The starting design was an 83-residue minibinder against a death-on-curing family toxin from a type II toxin-antitoxin system of Actinomycetota. All structures and outcomes described here were computed, and none was measured.

Target sequence: MIVEYLDLADYVGIAAEVTGLNEAVVLRIANLDLADSALHAPSAEFGGEEFYPDLVTKAALLLVRLAKNHPLPDGNKRVAWVAMRYFLILNDIEWSN

Starting design: MALRLSRSSRRRRRRVLRKLRRRRRSRRGSRSGISRPVRRNRKKARKFLRKARKLRSGKFTDKDFEEGARYLRELQRQLKRNQ

The binder lay across the target with three helices. Helix 1 covered target L8, A9, L27 and L32 and paired arginines with nearby acidic residues. Helix 2 ran along target V82, Y86, I89 and L90 and reached E17. The following loop met target K77, R78 and W81, and helix 3 rested on a nonpolar patch including V56, A60, L63 and M84.

Each variant was made from, and compared with, the best design so far, called the template. Mutations always refer to the binder.

## Variant 1: L17M/D62I

Binder L17, in helix 1, packed on target L27, and D62, in helix 3, formed a salt bridge with target K77. With both replaced, the design ranked about the same, and the template was kept. The methionine reached target E23 and A24 as well as L27, while the isoleucine only packed on K77. Either the salt bridge mattered little or the added packing offset its loss.

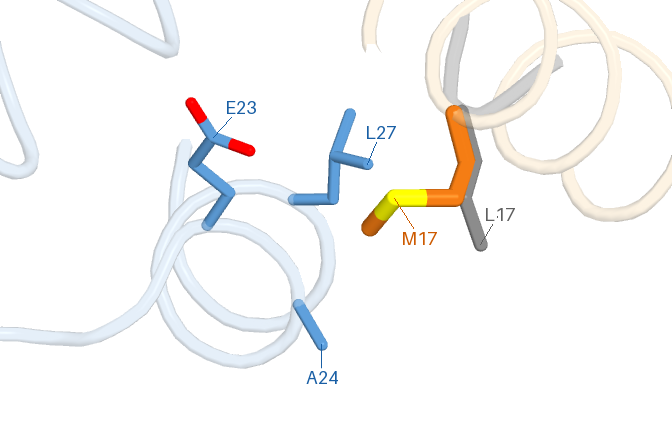
L17M beside target E23, A24 and L27, with the old side chain gray, the new one orange and target residues blue. In every panel, a dashed line is a polar contact in that particular model; the description keeps to bonds found in a majority of the models.

## Variant 2: R46Q/L72I

R46 in helix 2 only grazed target Y86, whereas L72 in helix 3 sat against target V56, A59, A60 and M84. Predicted affinity fell. The glutamine hydrogen-bonded to Y86, but the isoleucine lost A59. Isoleucine branches closer to the backbone than leucine and may have fitted this patch less well.

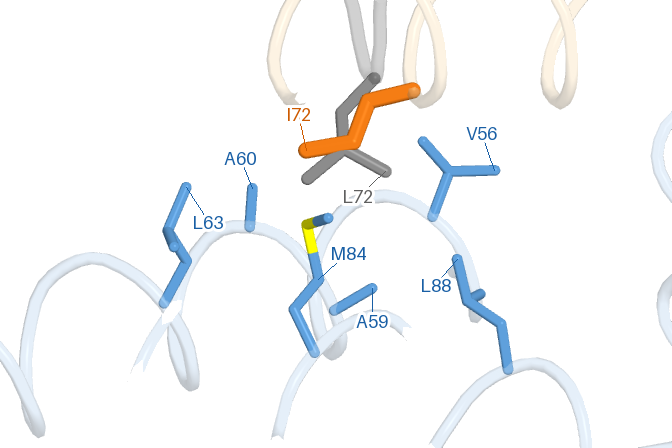
L72I with target V56, A59, A60, L63, M84 and L88.

## Variant 3: M1Q/L49I

The binder's N-terminal M1 lay against target R28, and L49 in helix 2 against target I14, E17 and Y86. Predicted affinity was essentially unchanged, so neither mutation was adopted. The glutamine found no lasting partner, and the isoleucine kept the leucine's contacts. The terminal contact seemed dispensable, and position 49 appeared to accept either isomer.

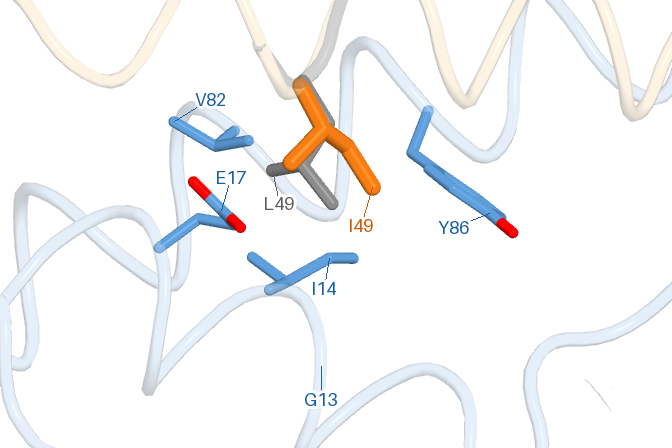
L49I with target G13, I14, E17, V82 and Y86.

## Variant 4: A45R/F65I

A45 in helix 2 faced target Y86 and I89, while F65 in helix 3 packed on target L63, A67 and K77. This variant ranked far worse. Its position on the target could not be predicted reliably, leaving no new contacts to interpret. A long, charged side chain at a close nonpolar contact could have been responsible, as could the loss of the aromatic ring.

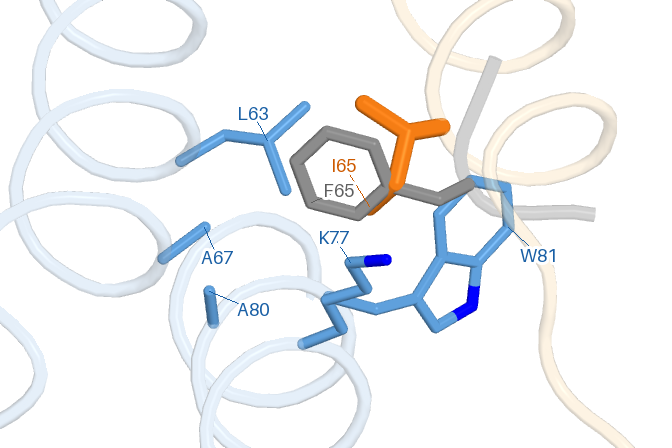
F65I with target L63, A67, K77, A80 and W81.

## Variant 5: L3R/V16I

L3, in the N-terminal loop, touched target R28, and V16 in helix 1 packed on target L8, A9 and L27. Predicted affinity rose, and this variant became the template. The arginine merely brushed target R28, I29 and A30, and the isoleucine kept the valine's partners. Binder R12 gained a salt bridge to target D36 while leaving L8. Isoleucine's extra carbon may have filled the nonpolar patch better, though neither mutation was tested alone.

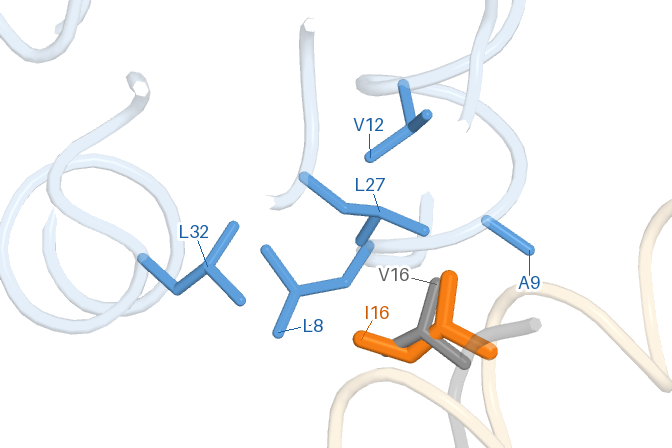
V16I with target L8, A9, V12, L27 and L32.

## Variant 6: R42Y/A45M

Both positions lay in helix 2, where R42 formed a salt bridge with target D10 and packed on L90, and A45 touched target Y86, I89 and L90. The pair ranked worse than the template. The tyrosine made no stable contact, and binder R39 took over D10 and L90. The methionine kept the alanine's partners, but binder N41 exchanged its hold on target L90 for a hydrogen bond to the I89 backbone. The extra bulk may have nudged the helix.

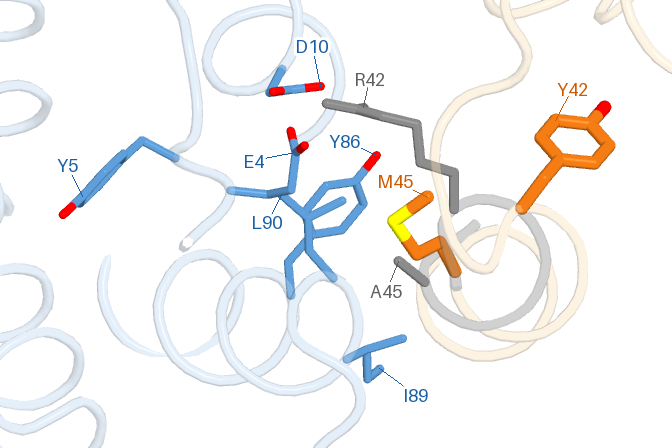
R42Y/A45M with target E4, Y5, D10, Y86, I89 and L90.

## Variant 7: R53Y/L72V

R53 in helix 2 packed on target E17 and formed a salt bridge with it, and L72 covered target V56, A59, A60 and M84. Predicted affinity fell sharply. The tyrosine hardly reached E17 and the valine lost A59, although binder L79 now touched target V56. Losing a charge pair and shortening a nonpolar anchor probably both contributed.

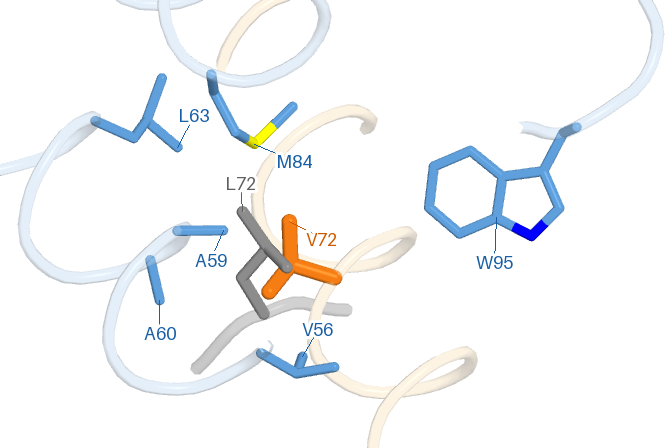
L72V with target V56, A59, A60, L63, M84 and W95.

## Variant 8: R13Q/L72A

R13 in helix 1 packed on target L27 and L32 and hydrogen-bonded to the L27 backbone, while L72 occupied the patch around target A60. The variant ranked worse. The glutamine kept L27 but lost L32, the alanine touched only A60, and binder R12 lost its bridge to target D36. Reduced packing was a likely cause. Alanine removed more than valine had, yet the fall was smaller, hinting that R53Y had added to the previous drop.

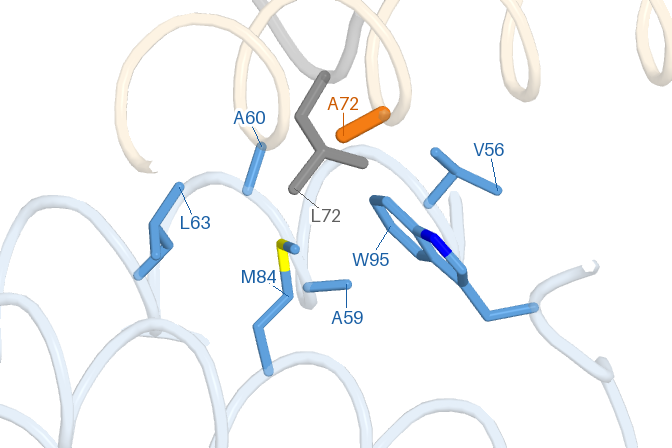
L72A with target V56, A59, A60, L63, M84 and W95.

## Variant 9: L55D/L79N

L55, late in helix 2, packed on target W81 and hydrogen-bonded through its backbone to target R78. L79 in helix 3 had no consistent contact. Together the mutations lowered predicted affinity. The aspartate kept the backbone bond but lost W81, and the asparagine only skimmed target V56 and I93. Binder R56 also lost its salt bridge to target E17. A carboxylate was probably a poor substitute for leucine against the tryptophan ring.

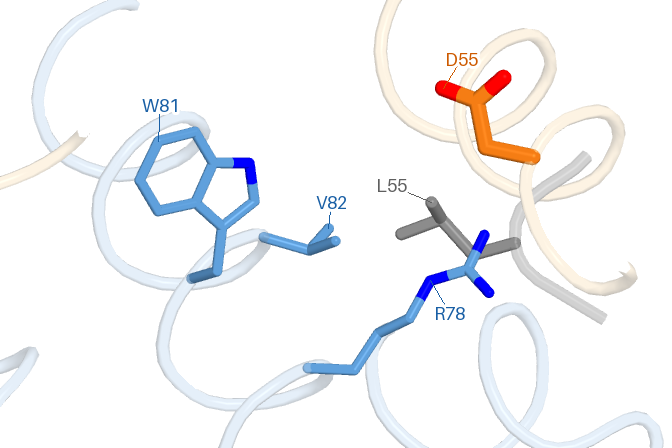
L55D with target R78, W81 and V82.

## Variant 10: A45M/Q76N

A45 sat against target Y86, I89 and L90, and Q76 in helix 3 only brushed target T57 in this template. The result ranked worse. The methionine kept the same partners, and the asparagine packed on target V56. Binder N41 lost target L90 and binder R42 lost its bridge to D10, while binder R39 engaged target E4, Y5 and D10. Both A45M variants rearranged these neighbours, suggesting that methionine crowded the site.

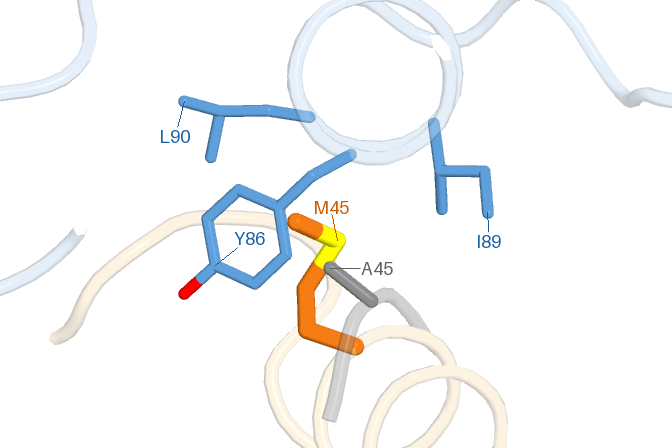
A45M with target Y86, I89 and L90.

## Variant 11: R13V/L55V

R13 spanned target L27 and L32, and L55 met target R78 and W81. With valine at both positions, predicted affinity dropped. Binder V13 kept only its packing on L27, and V55 made just a glancing contact with R78. Binder R56 lost its hydrogen bond and salt bridge to target E17. Valine was probably too short, and it also favors helices less than either original residue.

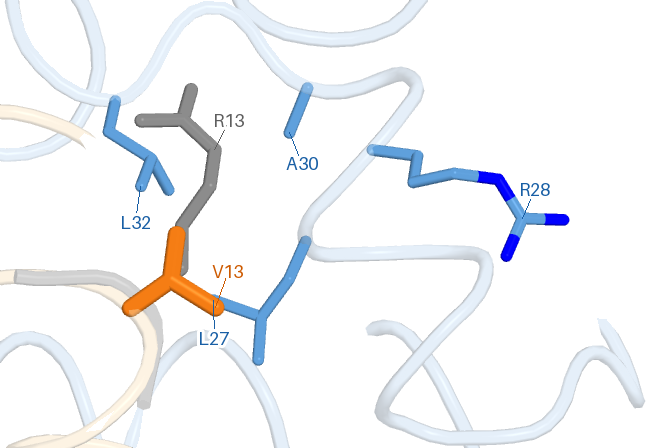
R13V with target L27, R28, A30 and L32.

## Variant 12: L75F/Q83V

L75 in helix 3 packed on target V56, while the C-terminal Q83 had no regular partner. This design ranked below the template. The phenylalanine added target I93, and the valine stayed unengaged. Farther away, binder R13 lost target L32 and its bond to the L27 backbone, and binder R56 lost target T19. The local contacts did not explain the decline, though the ring may have shifted the binder.

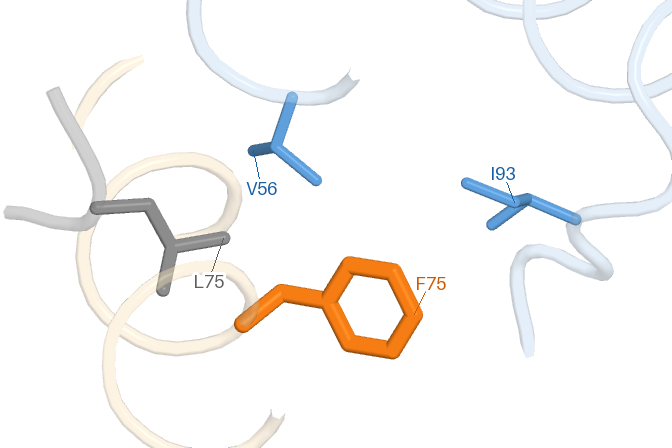
L75F with target V56 and I93, the old binder laid onto the new pose.

## Variant 13: R24L/F65V

R24 in helix 1 formed a salt bridge with target E23, and F65 lay on target L63, A67 and K77. Predicted affinity declined. The leucine scarcely touched E23, the valine kept only K77, and binder R13 lost target L32. Both variants that replaced F65 with a smaller aliphatic residue ranked worse, consistent with a need for the ring's reach, although each carried another mutation.

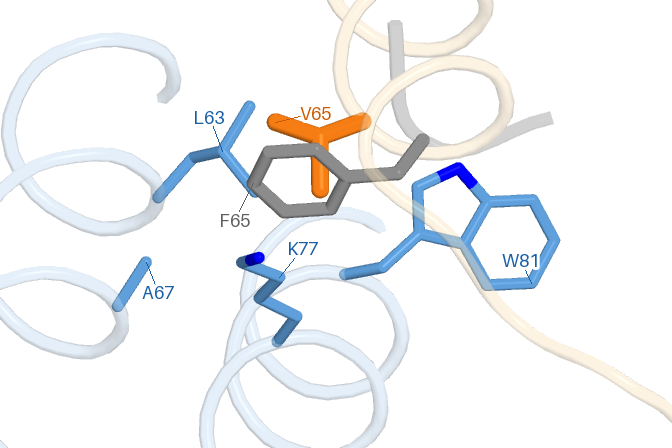
F65V with target L63, A67, K77 and W81.

## Variant 14: K19E/P37R

K19 in helix 1 formed a salt bridge with target D7 and packed on A9, while P37, early in helix 2, made no persistent contact. The variant ranked better and replaced the template. The glutamate lost D7 and only grazed A9, but the arginine hydrogen-bonded to the backbone of target I2 and formed a salt bridge with D92. These new interactions plausibly outweighed the loss, although the two mutations were not separated.

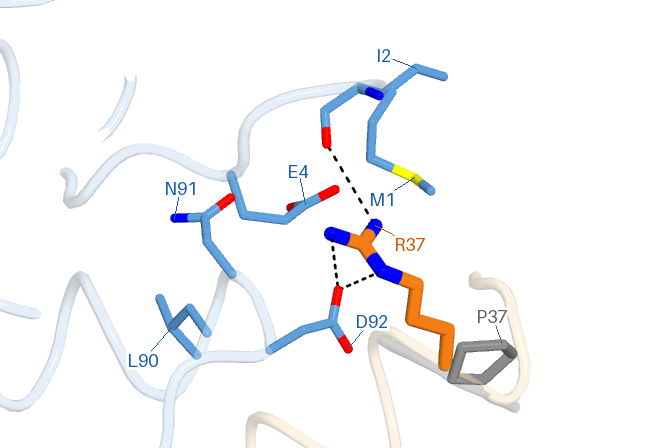
P37R with target M1, I2, E4, L90, N91 and D92.

## Variant 15: R13W/R23K

In helix 1, R13 packed on target L27 and L32, and R23 formed salt bridges with target D7 and D10. Predicted affinity went down. The tryptophan packed on target L8, L32, D33 and D36 and hydrogen-bonded to D33, while the lysine held no partner. Binder L5 and R10 gained contacts, but binder I16 lost target L8 and A9, and binder R12 lost D36. The ring may have displaced the helix, and lysine apparently could not reproduce arginine's two-sided pairing.

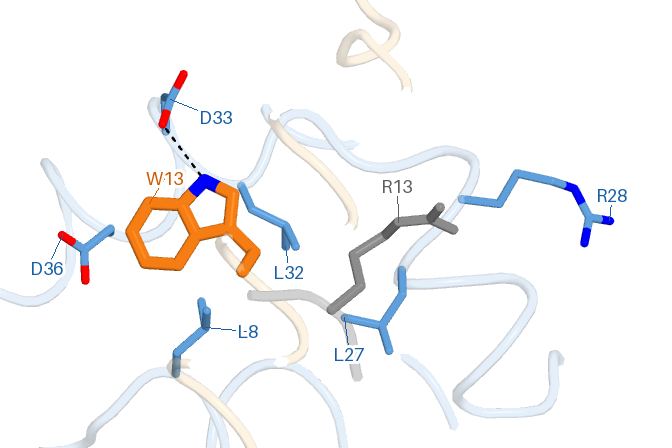
R13W with target L8, L27, R28, L32, D33 and D36.

## Variant 16: L49F/G68D

L49 packed on target I14, E17 and Y86, and G68 in helix 3 lightly touched target W81, M84 and W95. The design ranked far worse. The phenylalanine kept the leucine's partners, while the aspartate pressed on the glycine's neighbours and hydrogen-bonded to W81. Binder R53 lost its bridge to target E17, R56 its bond to the E17 backbone, and F65 its contact with target A67. Burying a charge among nonpolar residues was probably costly, and the larger ring may have disturbed the E17 contacts.

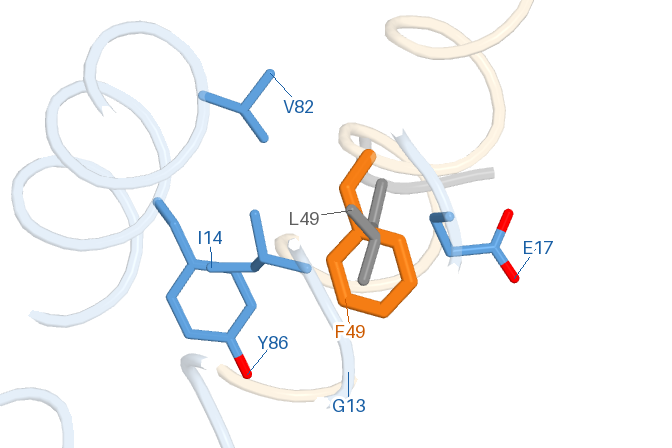
L49F with target G13, I14, E17, V82 and Y86.

## The final design and the target's preferences

The best design was variant 14, carrying L3R/V16I/K19E/P37R. It ranked better than the start, and its interface was predicted with confidence.

Final design: MARRLSRSSRRRRRRILRELRRRRRSRRGSRSGISRRVRRNRKKARKFLRKARKLRSGKFTDKDFEEGARYLRELQRQLKRNQ

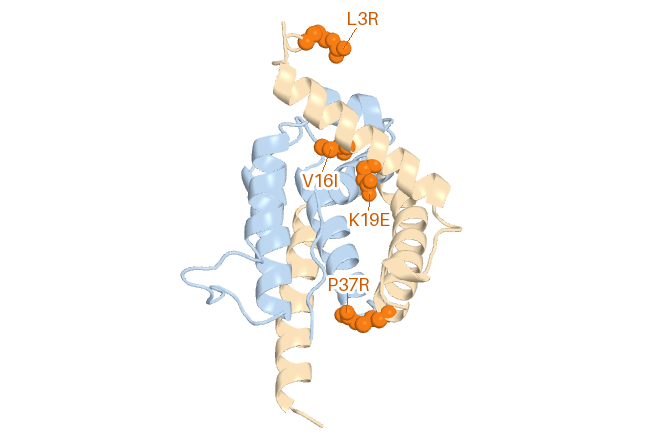
The final complex, with the target pale blue, the binder pale orange and side chains that differ from the start as orange spheres.

Because mutations came in pairs, preferences at single positions remained inferences. The predictions favored well-fitted nonpolar residues in the binder: isoleucine at 16 against target L8, A9 and L27, leucine or isoleucine at 49 against I14 and Y86, leucine at 55 against W81, phenylalanine at 65 against L63 and A67, and leucine at 72 on the V56/A60/M84 patch. Binder F48 and F60 also packed on the target but were never varied. Where the helices came close, at binder 45 and 68, the predictions favored keeping alanine and glycine.

Around these patches, the target's acidic residues were best met by arginines: binder R12 at D33 and D36, R23 and R42 near D10, R24 at E23, R37 at D92, and R53 and R56 at E17. Binder R13 seemed useful for its long side chain across target L27 and L32. The salt bridges from binder K19 and D62 appeared more expendable.

The predictions disfavored shortening the nonpolar anchors, adding bulk or charge at tight contacts, and putting aromatic residues in place of the interface arginines. New contacts at a mutated position often came with losses elsewhere, so the favored designs extended the interface while leaving most of it in place.